Editing a minibinder against an Ap4A hydrolase

The target is a HIT family diadenosine tetraphosphate (Ap4A) hydrolase from the Parcubacteria group, possibly a single domain of it.

Target sequence: MNLSNPIWEKFDLKNNLIKEYQYWNLLIRKNHVKLGSCVAILKRDAYPLSEVMPEEMAEYAILSKEVENSLRKSFDPHTIHHMALMFTDKHIHFHIIPRHNKSISFAGMDWDDDGIADPLIQKRAVVHQDVLNQVRNTIKENV

Starting binder, 85 residues: GEEEREAYIEKMRPVMADYILQAIEVMRKDGIKSKEAVLQEAISHFLDAMDLSPRANRYLTPEDVETMFREVFASMSPEEYGGYF

This is the structural model for those sequences.
Amino acid sequence: MNLSNPIWEKFDLKNNLIKEYQYWNLLIRKNHVKLGSCVAILKRDAYPLSEVMPEEMAEYAILSKEVENSLRKSFDPHTIHHMALMFTDKHIHFHIIPRHNKSISFAGMDWDDDGIADPLIQKRAVVHQDVLNQVRNTIKENV
Amino acid sequence: GEEEREAYIEKMRPVMADYILQAIEVMRKDGIKSKEAVLQEAISHFLDAMDLSPRANRYLTPEDVETMFREVFASMSPEEYGGYF
């Protein structure tokens, strides 16, 4: 893994890591609007998604099962999205976004999923690292 | 077009001001009074959200975002950020 790649500082690998896999790092999302939002970032610097290797995606299936099981135990989401959008960051990664059909009280906050017309217009775009740490630790316990 | 891009930029200015205010609230808990640290926190979260937004990527580059955040913050009065700095 190339630690000098700026993506690791951007997503704050040091503080936000949930679990390191052979080919992926699973992190809590820094921009944390939907409770339990994660990002799985490929260690190899590759883009677009069609450049992924078969063994990398075989491991993503394992990662997906583990993180989804943890999210279900932790927060009971209605559904979980896996999105390889890469509109800004041209490096293979998946946003893993749980969606909720009920209000959840967690880490001293109420989390409501009222839909998103524009992902940039959010009530809770910036949350304190202490909140991120509590979410990460809950997910990490159940992975 | 360019008219649509300009309208989008104007729409995003108050959104960026809100990101700055949210970053200030977070930094207040840690006692951090650096304007640059506030800007970098706000920019970082906006860029994270931007990866999910085709409209934002149609009209803005990351460089545009940094420039806009600096302009927005420079235009805010001390009253708007509660005299934090």

All structures and outcomes here are computed, and none has been measured in a lab.

What happens when the binder takes S53H and P54R, where a loop meets its third helix? The starting design has no reliable placement on the target, so neither old residue has known contacts. The mutant ranks lower. Its placement is also uncertain, leaving the result unexplained, and the start remains the working design.

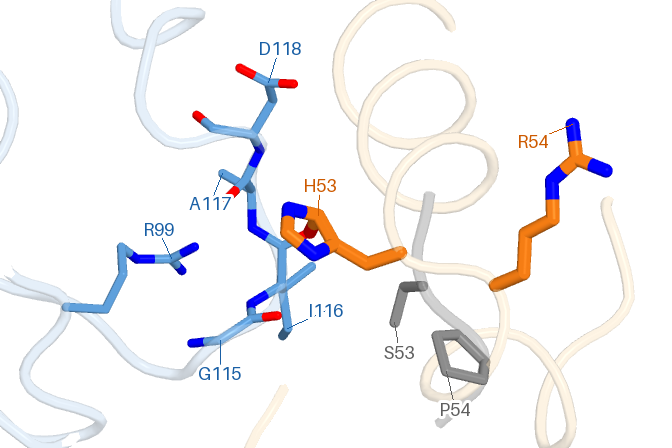
S53H and P54R near target Arg99, Ile116 and Asp118, with the old binder laid onto the new pose, old side chains gray, new ones orange and target residues blue. Dashes in these pictures mark polar contacts in a single prediction; a bond that most other predictions lack is treated as absent in the text.

How about R58M, further along that helix? The binder's Arg58 has no known partners either. Predicted binding is stronger, and this becomes the working design. The binder now has a well-defined placement, yet Met58 makes no consistent contact with the target, so the benefit may be indirect.

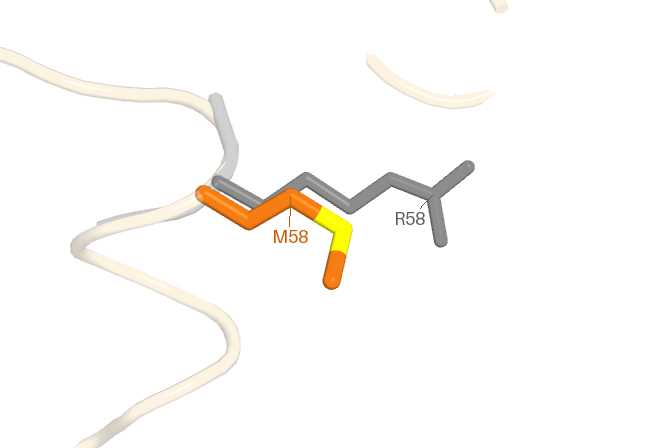
R58M, with no target residue close enough to draw.

What do D30E and L52M do together? In the binder's first helix, Asp30 rests against and hydrogen-bonds to target His128. In the second, Leu52 nestles against target Arg29, His95 and Pro119. The mutant underperforms in silico, and its placement becomes uncertain. Both edits keep the general chemistry but lengthen the side chain, so either site may be sensitive to shape.

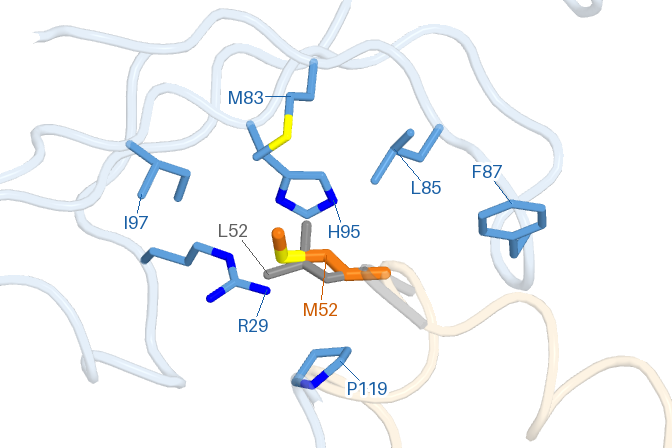
L52M among target Arg29, Leu85, His95 and Pro119.

Can the binder take the polar edits A49S, L52N and A56D? Alongside Leu52, Ala49 grazes target Arg29, Asn31, Pro119 and Leu120, while Ala56 brushes Leu120. Predicted binding is much weaker, with no clear docking position. Polar groups beside the target's nonpolar Pro119 and Leu120 may shed water without gaining partners, though no one edit can be blamed.

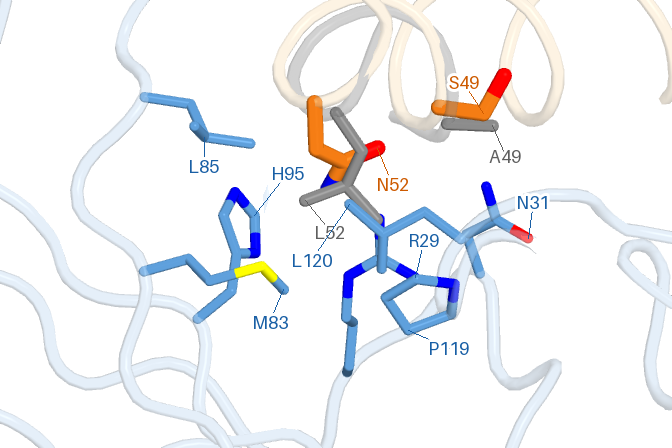
L52N and A49S near target Arg29, Asn31, Pro119 and Leu120.

What comes of V15P, V26I and D51N? The binder's Val15 touches target Ile121, and Val26 lies against target Val126, Val127 and His128. In the second helix, Asp51 hydrogen-bonds to the target's His93, His95 and backbone from Phe87 to Asp89, close to the like charge of Asp89. This mutant ranks lower and cannot be placed reliably. Proline may disrupt the first helix, or asparagine may fit the hydrogen bonds poorly.

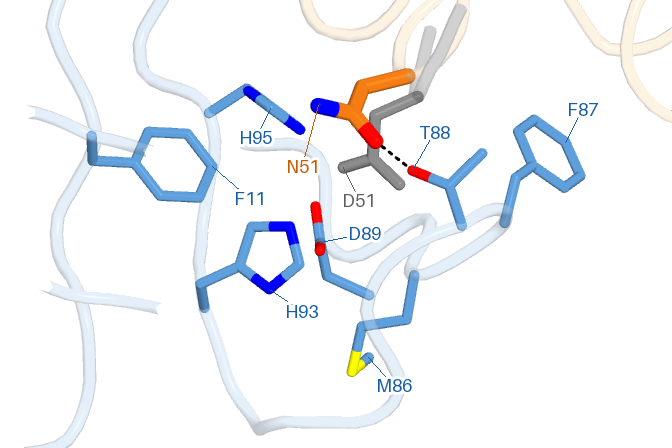
D51N beside target Phe87, Thr88, Asp89, His93 and His95.

What about L52A alone? It shortens the binder's leucine that meets target Arg29, His95 and Pro119. The edit is predicted to destabilize the complex, and the docking turns ambiguous. A methyl group probably cannot fill the space that leucine occupies.

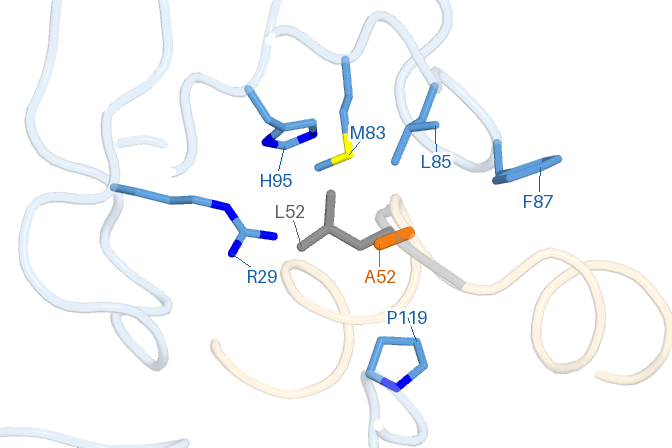
L52A with target Arg29, Leu85, His95 and Pro119.

How does the binder respond to D18P, Y19W and P54G? Asp18 skims target Gln122, and Pro54 leans on target Phe87. Tyr19 lies against target Leu120 and Ala125 and hydrogen-bonds to the Leu120 backbone. The combination underperforms in silico. Trp19 keeps the tyrosine's contacts and binder Met12 gains one with target Leu120, but Pro18 loses touch, Gly54 only grazes Phe87, and binder Gln22 loses its bond to the target's Gln122 backbone. Lost packing or a proline-strained helix could be responsible.

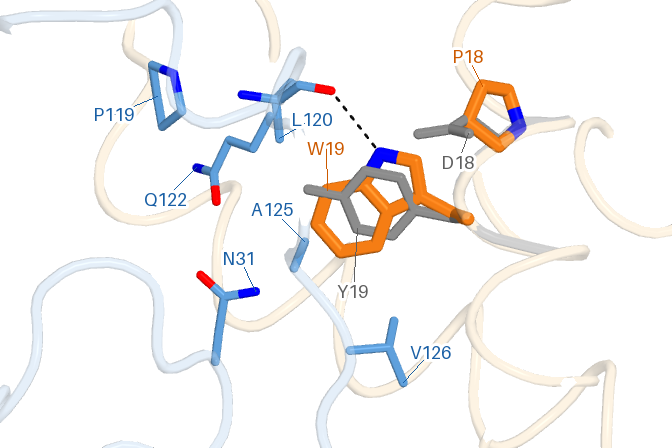
Y19W and D18P near target Leu120, Gln122 and Ala125.

What if the binder's aspartates change through D30S and D51E? Asp30 holds target His128, while Asp51 bonds to target His93, His95 and the backbone around Thr88. Predicted binding is weaker. Ser30 lets go of the target, and Glu51 bonds to Thr88 and the Met86 to Thr88 backbone but to neither histidine. Binder Glu25 gains target Val126 and binder Lys29 pairs with target Asp130, while binder Tyr19 and Gln22 lose contacts around target Gln122 and Ala125. The missing histidine bonds are a plausible cost.

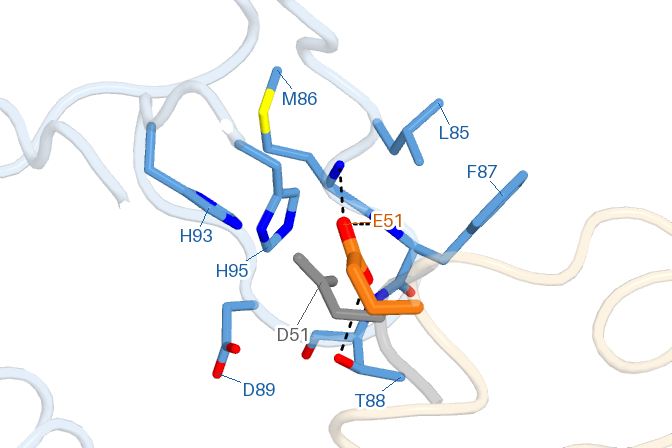
D51E beside target Met86, Phe87, Thr88, His93 and His95.

How do the tyrosines of V26Y, D30Y and L52Y fare? The binder's Val26 and Asp30 meet the target's Val126 to His128 stretch, and Leu52 meets its Arg29, His95 and Pro119. The mutant ranks far lower and finds no dependable position. Large rings probably crowd at least one of these sites.

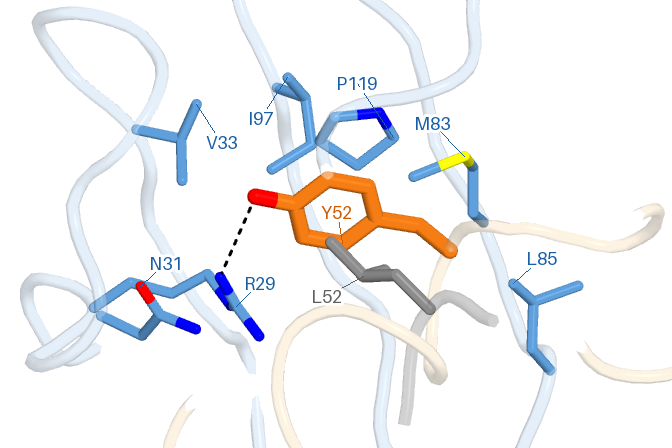
L52Y among target Arg29, Val33, Leu85 and Pro119.

What follows from D18N and R28K in the first helix? The binder's Asp18 only brushes target Gln122, and Arg28 has no lasting partner on the target. Predicted binding is much stronger, and both edits enter the working design. Asn18 still just brushes Gln122, Lys28 stays clear, and binder Gln22 loses its bond to the Gln122 backbone. The contacts do not explain the gain or show which edit supplies it.

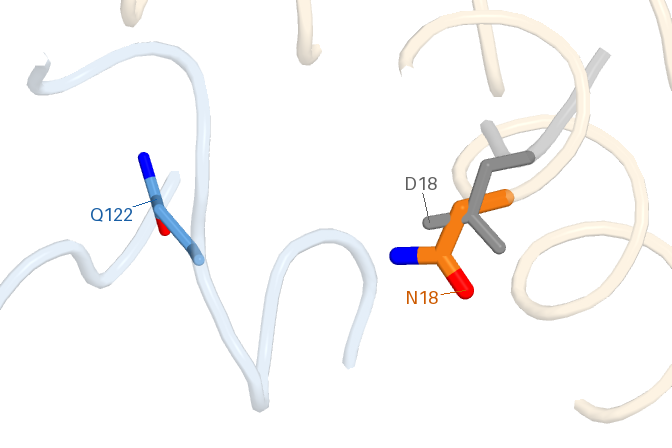
D18N next to target Gln122.

Where do E3A, L47Y and Y81R lead? The binder's Glu3 and Tyr81 have no regular target contacts, while Leu47, in the second helix, grazes target Thr88. This mutant outperforms the working design in silico and replaces it. Tyr47 lies against target Lys10 and Thr88, and Ala3 and Arg81 remain out of contact. Binder Asp51 gains packing with Thr88, while binder Asp48 loses a backbone bond to target Arg29. The ring's reach may help, although the distant edits could also contribute.

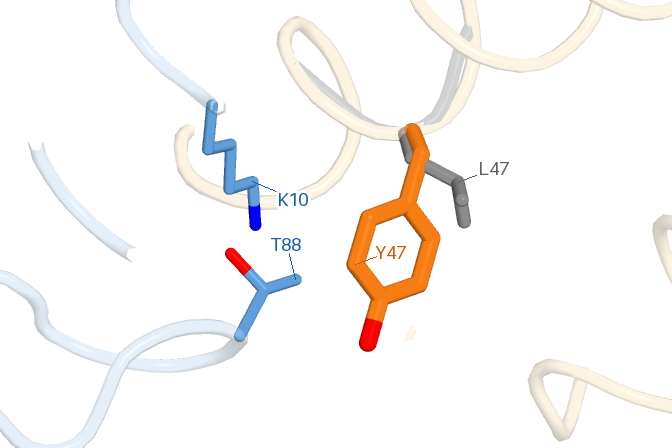
L47Y beside target Lys10 and Thr88.

What is the effect of D48P? The binder's Asp48, in the second helix, forms a salt bridge with target Arg29, rests against target Asn31 and hydrogen-bonds to its backbone. The edit is predicted to destabilize the complex greatly, and no clear placement survives. Proline removes the charge and may also distort the helix.

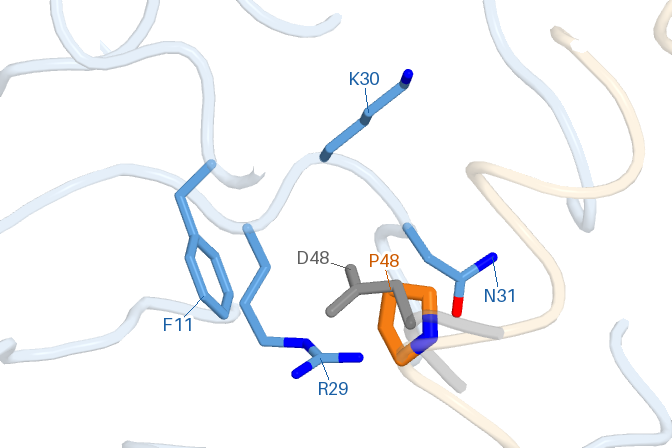
D48P near target Arg29, Lys30 and Asn31, with the mutant laid onto the earlier design's pose.

And D48S, at the same position? It puts a small hydroxyl side chain where the binder's aspartate meets target Arg29 and Asn31. This also ranks far lower. Ser48 keeps the Asn31 contacts and bonds to Arg29 through its backbone, but the salt bridge is gone. Binder Tyr19 also loses packing with target Leu120, as do binder Tyr47 and Asp51 with target Thr88. Both substitutions point to the negative charge as important.

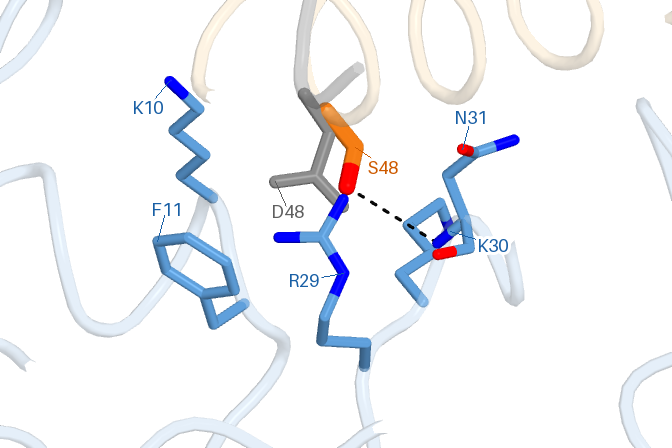
D48S near target Arg29, Lys30 and Asn31.

What do the longer side chains of A49R and N57Q bring? The binder's Ala49 lightly contacts target Arg29, Asn31, Pro119, Leu120 and Gln122, and Asn57 rests on target Phe87. Predicted binding is far weaker, and the docking is unresolved. Arginine may be too large for such an enclosed spot, though the glutamine could share the blame.

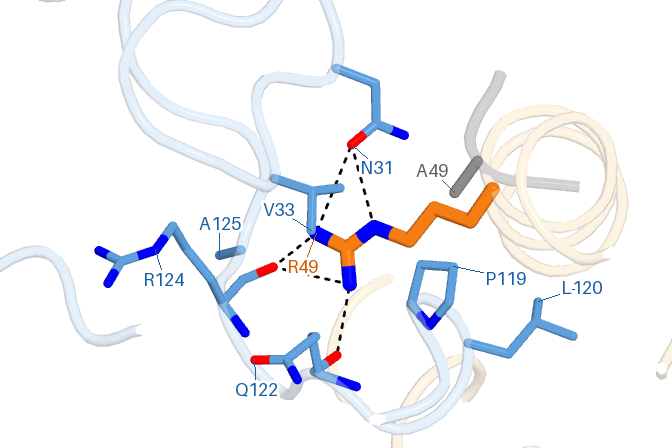
A49R among target Asn31, Pro119, Leu120 and Gln122.

How about the smaller steps A49T and A56V? The binder's Ala49 sits between the target's Asn31 and Leu120 loops, and Ala56 just reaches Leu120. The mutant underperforms badly in silico, without a trustworthy placement. Light contact may mean there is room only for alanine, and these branched residues also suit helices less well. Neither position is tested alone.

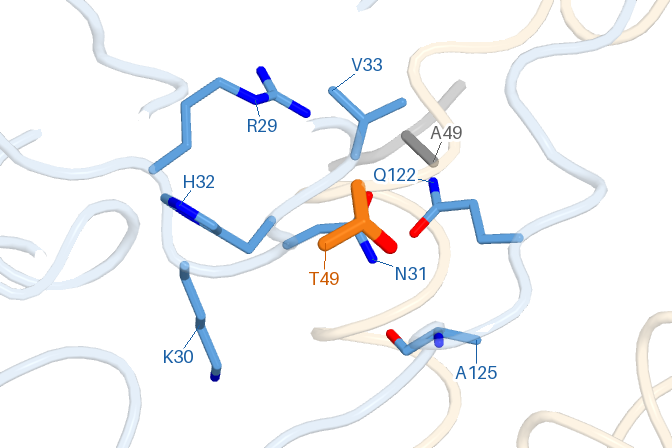
A49T near target Arg29, Asn31 and Gln122, with the mutant laid onto the earlier design's pose.

What does Y19K do? The binder's Tyr19 now covers target Leu120, Ala125 and Val126 and hydrogen-bonds to the Leu120 backbone. The mutant ranks much lower, and its position on the target is uncertain. A flexible, charged lysine is probably a poor substitute for a ring on this nonpolar patch, where tryptophan earlier kept the contacts.

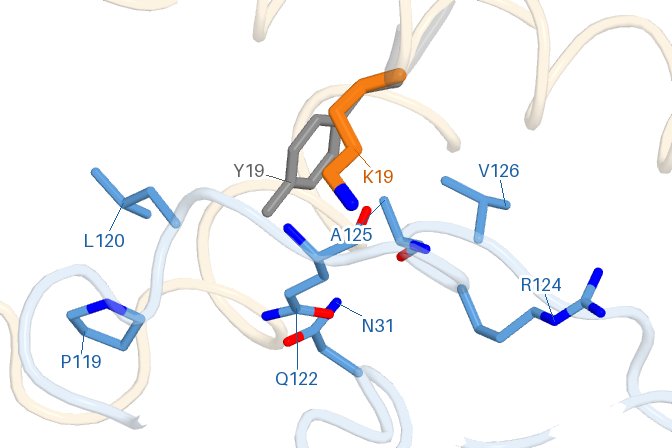
Y19K near target Leu120, Ala125 and Val126, with the mutant laid onto the earlier design's pose.

What happens with D51H? The binder's Asp51 tucks against target Met86, Thr88 and His95, bonding to Thr88, His93, His95 and the Phe87 and Thr88 backbone, with the acidic Asp89 nearby. The complex is predicted to be strongly destabilized, and a clear docking position is lost. Together with the asparagine and glutamate mutants, this suggests that the site needs a short carboxylate to accept its hydrogen bonds.

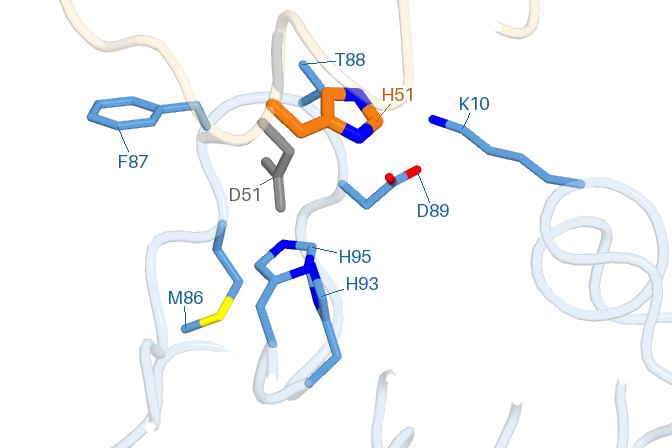
D51H near target Thr88, Asp89, His93 and His95, with the mutant laid onto the earlier design's pose.

How do D30Q, H45E and Y47Q play out? The binder's Asp30 holds target His128, and Tyr47 meets target Lys10 and Thr88. Its His45 sits against target Lys30, Asn31 and Val126 and bonds to the target's Ala125 backbone. Predicted binding is much weaker, with no settled placement. Losing both rings may cost packing, and glutamate cannot donate a hydrogen bond as histidine can, but the effects are inseparable.

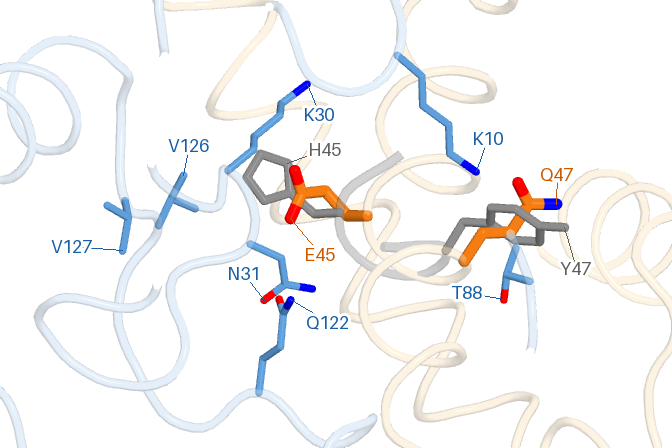
H45E and Y47Q near target Lys10, Lys30, Asn31, Thr88 and Val126.

What about Y47F? It removes only the hydroxyl from the binder's tyrosine that lies against target Lys10 and Thr88. The mutant ranks lower. Phe47 loses Lys10 and merely skims Thr88, although binder Asp48 regains its backbone bond to target Arg29. The hydroxyl seems to extend or position the ring's contact.

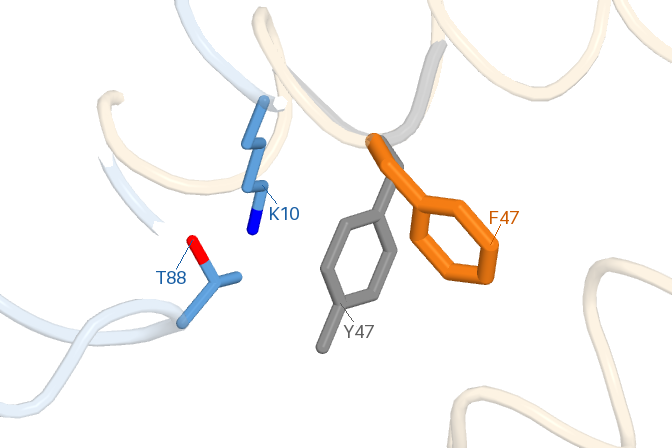
Y47F beside target Lys10 and Thr88.

The best design overall is the working design carrying E3A, D18N, R28K, L47Y, R58M and Y81R. It ranks far higher than the start and has a confidently predicted interface.

Final binder: GEAEREAYIEKMRPVMANYILQAIEVMKKDGIKSKEAVLQEAISHFYDAMDLSPRANMYLTPEDVETMFREVFASMSPEERGGYF

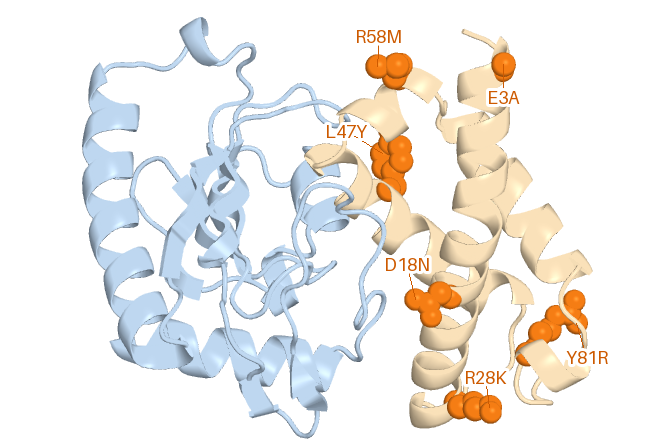
The whole final complex, with the target pale blue, the binder pale orange and side chains that differ from the start as orange spheres.

For this target, the predictions favor a closely fitted second helix. Single edits support the binder's Asp48 for the salt bridge to target Arg29, Asp51 for hydrogen bonds to target His93, His95 and the Thr88 loop, Leu52 for filling the space by target Val33, His95 and Pro119, and Tyr47 for reaching target Lys10 and Thr88. They also support an aromatic Tyr19 in the first helix, over target Leu120, Ala125 and Val126.

Combined edits more tentatively favor keeping the binder's Val26 and Asp30 by target His128, His45 by target Asn31, Pro54 and Asn57 on target Phe87, and small alanines at 49 and 56. In the final model, binder Asn18 and Gln22 also bond to the target's backbone between Gln122 and Val126, and binder Lys11, Lys29 and Glu41 form salt bridges with target Asp118, Asp130 and Lys30, respectively.

The predictions disfavor replacing the aspartates at binder positions 48 and 51, putting charge on the target's Leu120 patch, adding bulk at enclosed sites and introducing proline within helices. They favor keeping Met58 and the Asn18 and Lys28 pair, even though contacts do not account for those gains.